The target is a PRC-barrel domain containing protein from the Terrabacteria group.

Target sequence: MTDTNDRHDTPAAYDSDDTPTLFSLNDESYDVKDPAEDVRNRTVVDRNGEEIGSIDDLLIDDREHKVRFLRVTSGGFLGIGAKHRLIPVDAVTRITEDTVSVDQTGEQVGSGPEYDPTVASDEAWRKDAHRDDGYYGGLYKHYGYSPYWTPGYAYPAYPFYL

Starting binder sequence: SLYLRLKLKNILKEMREFKPELEEAAKEYAEENGDQEFYDDIMEEMDELLDNVQEILAKVDEVDEESLKETIKEIIEEMKKFLTEVIKKIASQ

Backbone model:
């Protein structure tokens, strides 16, 4: 058995064999088989029906090819001065042709960490973000969901069908 | 495709929500500087850009996706250029 003190606390969490990679649907040449599953450009509304922003990208894991986060853009004009945030798909309560509803209030979403796509393009950052105390783990904690890489995780199947 | 149709709808919605703010700023500048032509030109160009997006949205299913993506990119670039020039003019006072 390896020395548990050094290897248990750090390297296993960053091992590429055990950690999935999230990739941007905008940056990859993927075809979405079912148009209803490509929720980009749909309006995101909070639990009160109030608009939060719109989905401008999807983050998909390389293991199951499932959408794990919605990238939501708000404010600004045509990207100028806009803010980006990630919302885990676990938050979604309803999907229609032009709208995605989430269980949180706009205030709760707005209090979460911003997401910077230019920083997130760095591979080392993406691997560090998958730690439980990293960026993605912090998002799950903020919203009160288990991280998708947790054993026994169940994907929320029907919120993504019309 | 639904993705590109919704992108165009979002662009159009953002332009419509922005137009009143642009009009207020252009009107205020025109009154302070006695430049009604500035206001008229800005609002005419904004309306022309809106009309262009509406026409493209009306034909969204008749155009191949690659051509449509390029057209949307050009629309966004044109609007950013327009906004930059307006802000520069207002700030030069």
């Amino acid at each position: 058995m390896t020395d548990t003190n050094d290897r248990h606390d750090t390297p296993a969490a960053y091992d590429s064999d055990d950690t999935p990679t999230l990739f941007s649907l905008n940056d990859e040449s993927y075809d979405v088989k079912d148009p209803a599953e490509d929720v980009r450009n749909r309006t995101v509304v909070d639990r009160n029906g109030e608009e939060i922003g719109s989905i401008d990208d999807l983050l998909i894991d390389d293991r199951e090819h499932k959408v794990r986060f919605l990238r939501v853009t708000s404010g600004g004009f045509l990207g100028i001065g806009a803010k980006h945030r990630l919302i885990p798909v676990d938050a979604v309560t309803r999907i229609t042709e032009d709208t995605v509803s989430v269980d949180q209030t706009g205030e709760q979403v707005g209090s979460g960490p911003e997401y910077d796509p230019t920083v997130a393009s760095d591979e080392a950052w993406r691997k560090d973000a998958h730690r439980d105390d990293g960026y993605y783990g912090g998002l799950y904690k903020h919203y009160g969901y288990s991280p998708y890489w947790t054993p026994g995780y169940a994907y929320p199947a029907y919120p993504f069908y019309l | 495709s639904l993705y590109l149709r919704l992108k165009l709808k979002n662009i159009l919605k953002e332009m419509r929500e922005f137009k009143p703010e642009l009009e207020e700023a252009a009107k205020e500048y025109a009154e302070e500087n006695g430049d009604q032509e500035f206001y008229d030109d800005i609002m005419e160009e904004m309306d022309e850009l809106l009309d262009n997006v509406q026409e493209i949205l009306a034909k969204v299913d008749e155009v191949d996706e690659e051509s449509l993506k390029e057209t949307i990119k050009e629309i966004i670039e044109e609007m950013k250029k327009f906004l930059t020039e307006v802000i520069k003019k207002i700030a030069s006072q």

All structures and binding outcomes here are computed predictions, not measurements.

Is Y3L predicted to favour or disfavour binding to the target? It favours binding in the prediction, and is carried forward. In the binder's first helix, Y3 rests against the target's R40 and N41. Leucine gives up the packing against N41 but keeps the R40 contact and a backbone hydrogen bond to N41. A smaller aliphatic side chain may fit more comfortably beside R40.

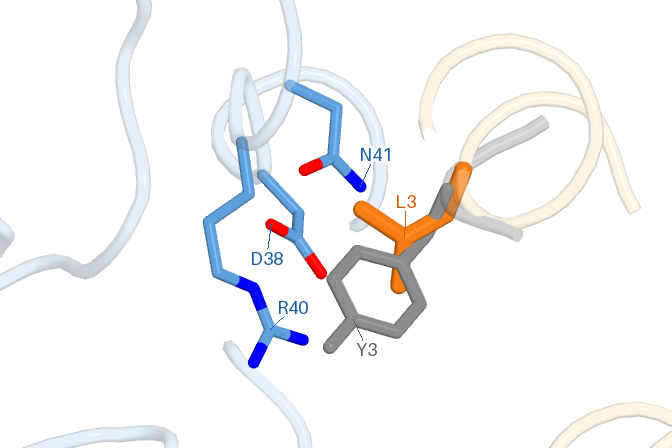
Y3L near the target's D38, R40 and N41, with the old side chain gray, the new one orange and target residues blue. Each close-up shows one of several predicted models, with close polar atoms joined by dashes; the description keeps to bonds found in a majority of the models.

Following E32K, how does the binder compare with the best design so far? It is predicted to bind comparably, so E32 stays. Neither glutamate nor lysine at this first-helix position makes lasting contact with the target, which probably explains why reversing the charge matters so little.

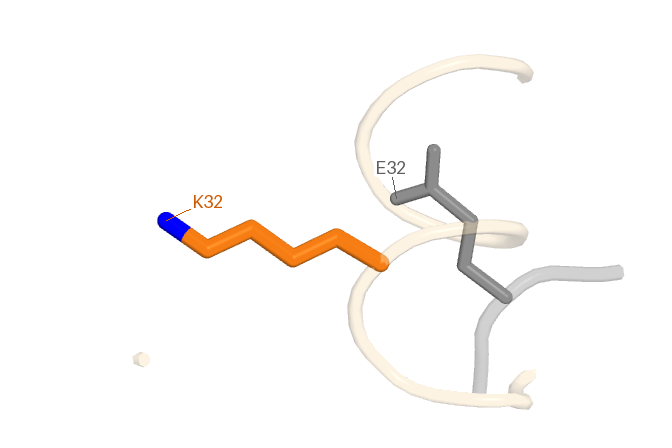
E32K, with no target residue close enough to be drawn.

Is the L2Y variant expected to bind more tightly or more loosely than the best design so far? Far more loosely, by prediction, and it is discarded. L2, at the start of the first helix, lies against the target's loop residue E97. With tyrosine, no reliable bound arrangement emerges. The ring may be too bulky, though there are no contacts to confirm this.

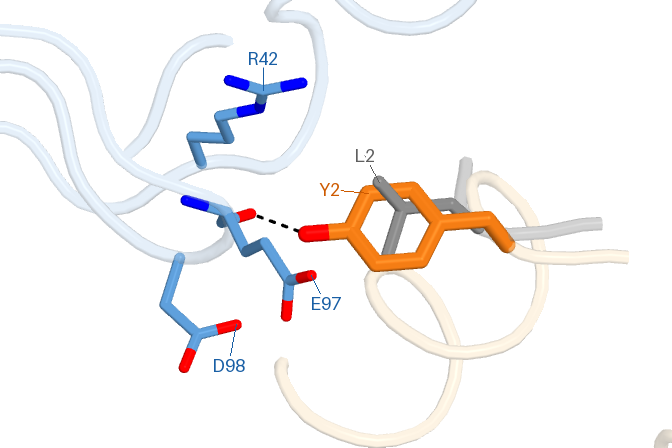
L2Y beside the target's R42, E97 and D98.

Does E14K favour or disfavour modelled binding? It strongly disfavours modelled binding and is dropped. The binder's E14, in the first helix, nestles against the target's loop residues F77 and L78 and hydrogen-bonds to the L78 backbone. The lysine variant cannot be placed with confidence. Lysine cannot accept a hydrogen bond as glutamate does, so it may lose this hold on the loop.

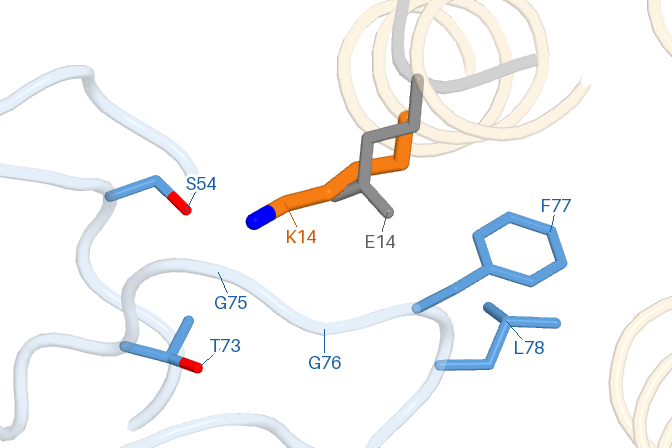
E14K among the target's S54, T73, G75, G76, F77 and L78.

With E14L, how does the binder fare against the best design so far? Predicted binding is far worse, and E14 remains. Leucine might seem a good partner for the target's hydrophobic F77 and L78, but its side chain cannot form glutamate's hydrogen bond, and the model finds no dependable complex. Together with the previous round, this suggests that the loop needs an acceptor here.

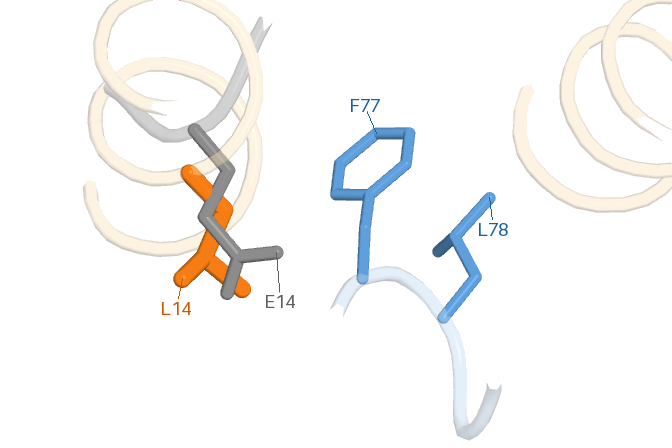
E14L next to the target's F77 and L78.

Should the L83Y variant hold the target more tightly or more loosely in the model? It is predicted to bind more tightly and becomes the best design so far. L83, in the binder's third helix, only grazes the target's F77 and I80, whereas tyrosine packs against both. The larger ring probably bridges a gap and covers more of this hydrophobic loop.

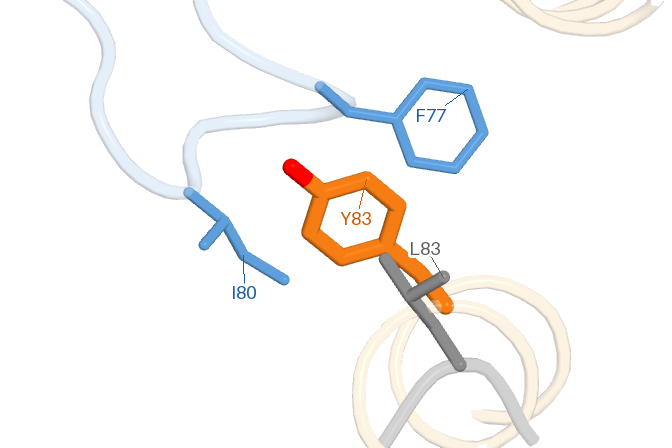
L83Y with the target's F77 and I80.

Does E14N help or hinder predicted binding? It hinders it in the model, so the binder keeps glutamate. Asparagine preserves both the packing against the target's F77 and L78 and the hydrogen bond to the L78 backbone, so the contacts alone do not explain the decline. A shorter, neutral acceptor may make a weaker bond, while still doing less harm than lysine or leucine.

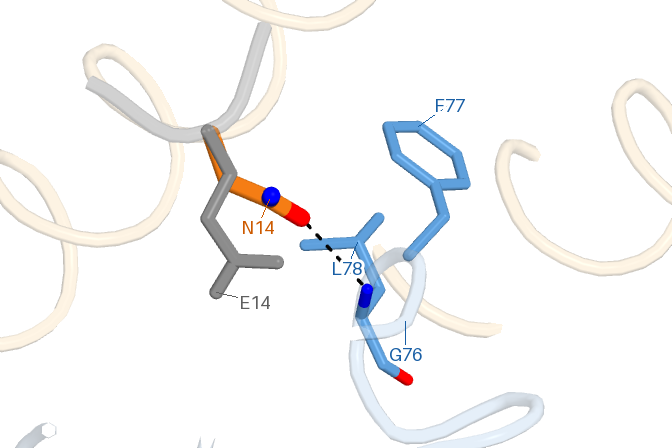
E14N beside the target's G76, F77 and L78.

After L6Y, how does the binder measure up to the best design so far? It is predicted to bind much worse, and the mutation is set aside. L6, in the first helix, fits against the target's strand residue N41 and loop residue D98. Tyrosine leaves the binder's placement uncertain. A plausible reading is that this space holds a leucine but is too tight for an aromatic ring.

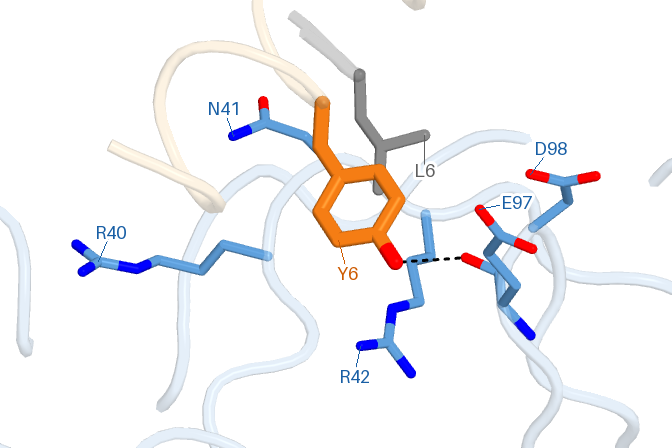
L6Y among the target's R40, N41, R42, E97 and D98.

Is the K13N variant modelled as a tighter or a looser binder? Its predicted binding is looser, so K13 is retained. This first-helix lysine forms a salt bridge with the target's loop residue E51. Asparagine, shorter and uncharged, makes no persistent contact, and the lost charge pair is the likely cost.

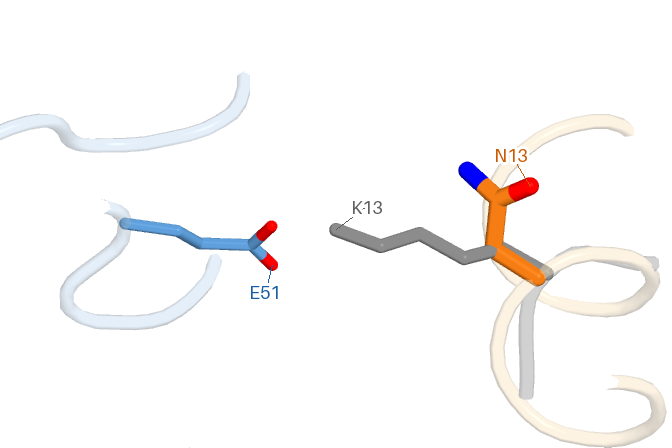
K13N near the target's E51.

Is L3W expected to favour or disfavour binding? It disfavours binding in the prediction and is not kept. Like leucine, the binder's tryptophan leans on the target's R40 and keeps the backbone hydrogen bond to N41. The contacts give no clear reason for the loss, but with tyrosine also trailing leucine, large rings seem a poorer fit.

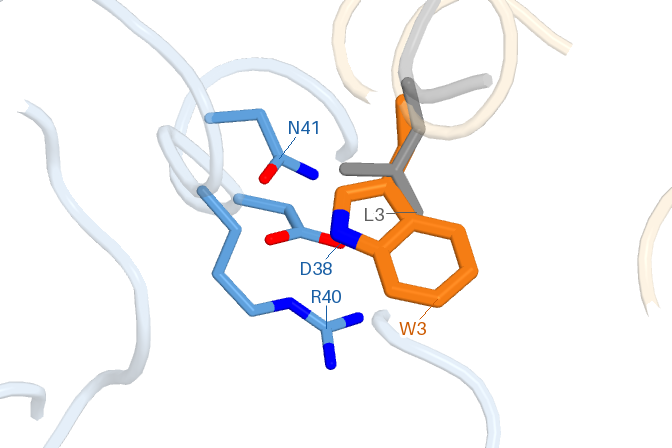
L3W by the target's D38, R40 and N41.

Following L3A, where does the binder stand against the best design so far? Computed binding is worse, and L3 stays. The binder's backbone hydrogen bond to the target's N41 survives, as it needs no particular side chain, but alanine no longer reaches R40. Position 3 appears to want enough length to touch the arginine without the bulk of a ring.

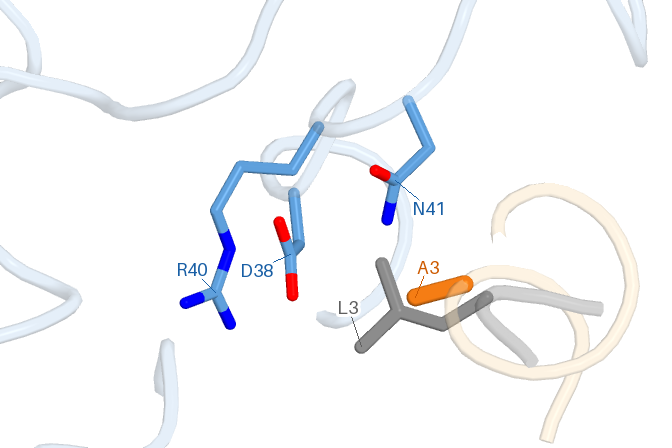
L3A near the target's D38, R40 and N41.

Would the K13L variant bind more tightly or more loosely in the prediction? Far more loosely in the model, and it is left behind. The binder again loses its salt bridge to the target's E51, and leucine gains no stable contact in return. It fares worse than asparagine, perhaps because a nonpolar group is an even poorer neighbour for a carboxylate.

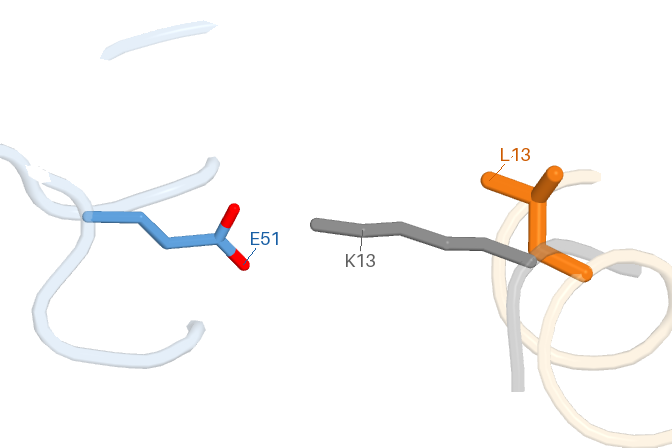
K13L near the target's E51.

Does F18G work for or against predicted binding? It works against it in the model, so F18 is kept. This first-helix phenylalanine packs against the target's F77. Glycine loses that contact, and the binder's E14 also stops touching F77. Aromatic packing probably helps seat the loop, and glycine may loosen the helix as well.

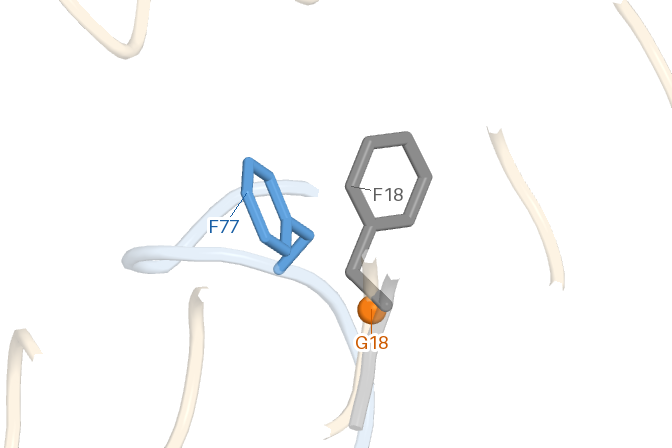
F18G with the target's F77.

With L2K, how does the binder compare with the best design so far? It is expected to bind worse, and leucine remains. The binder's lysine replaces packing against the target's E97 with a salt bridge, which looks attractive but does not account for the outcome. An exposed charge pair may gain little in water; given the tyrosine result too, compact nonpolar packing seems preferable.

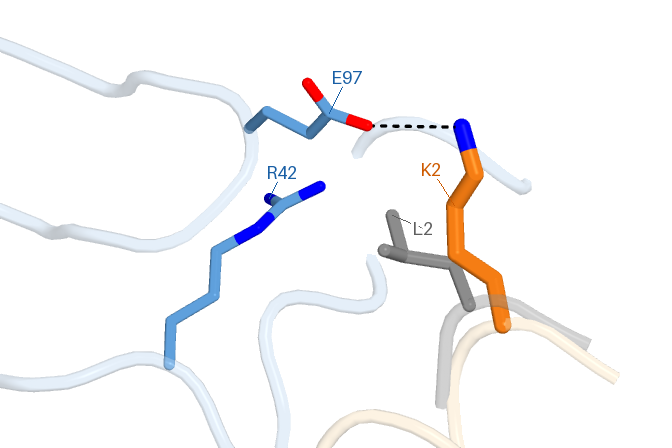
L2K beside the target's R42 and E97.

Is the M79G variant predicted to bind more tightly or more loosely? More tightly, according to the model, and it is adopted. M79, in the binder's third helix, presses against the target's F77 and L78, while glycine hardly brushes them. Reduced contact does not explain a gain. Removing methionine may give the loop room to settle against the neighbouring side chains, but that is conjecture.

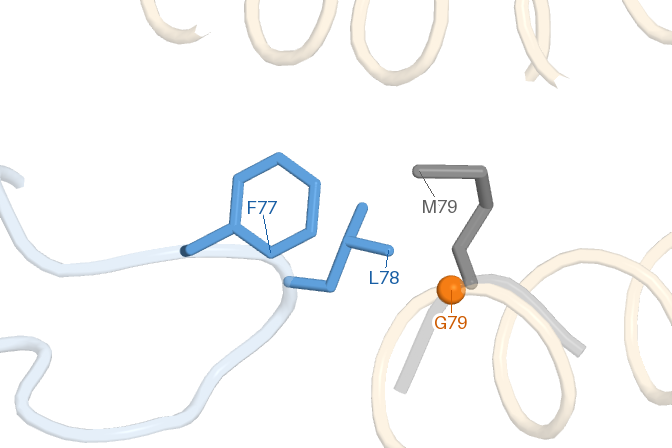
M79G next to the target's F77 and L78.

The best design overall carries Y3L+L83Y+M79G. It is predicted to bind far better than the starting binder, with a confidently modelled interface.

Final binder sequence: SLLLRLKLKNILKEMREFKPELEEAAKEYAEENGDQEFYDDIMEEMDELLDNVQEILAKVDEVDEESLKETIKEIIEEGKKFYTEVIKKIASQ

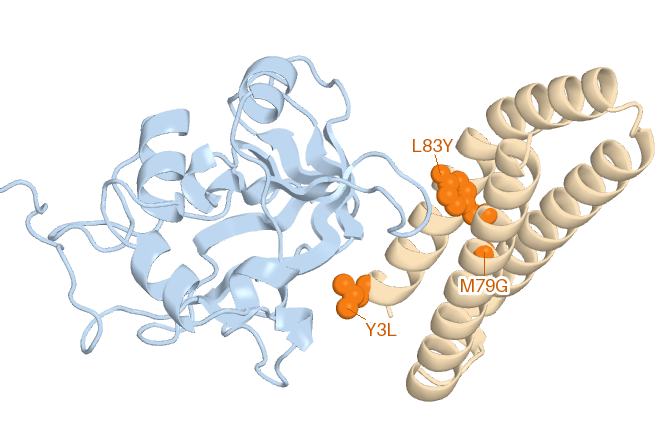
The whole final complex, with the target pale blue, the binder pale orange and side chains that differ from the start as orange spheres.

What does this target want from a binder? The predictions favour medium-sized aliphatic side chains at the start of the first helix: binder L2 against target E97, L3 against R40, and L6 against N41 and D98. The target's N41 also takes hydrogen bonds from the binder's L3 backbone and N10, and touches K7. Further along, the predictions favour a positive side chain at binder position 13 for the target's E51, and glutamate at 14 for the target's L78 backbone.

The target's hydrophobic loop of F77, L78 and I80 is covered by the binder's I11, M15, F18, K80 and Y83. Here the predictions favour aromatic rings at 18 and 83, and glycine over methionine at 79. They argue against large rings at binder positions 2, 3 and 6, lysine at 2, alanine at 3, glycine at 18, and giving up the charge at either 13 or 14.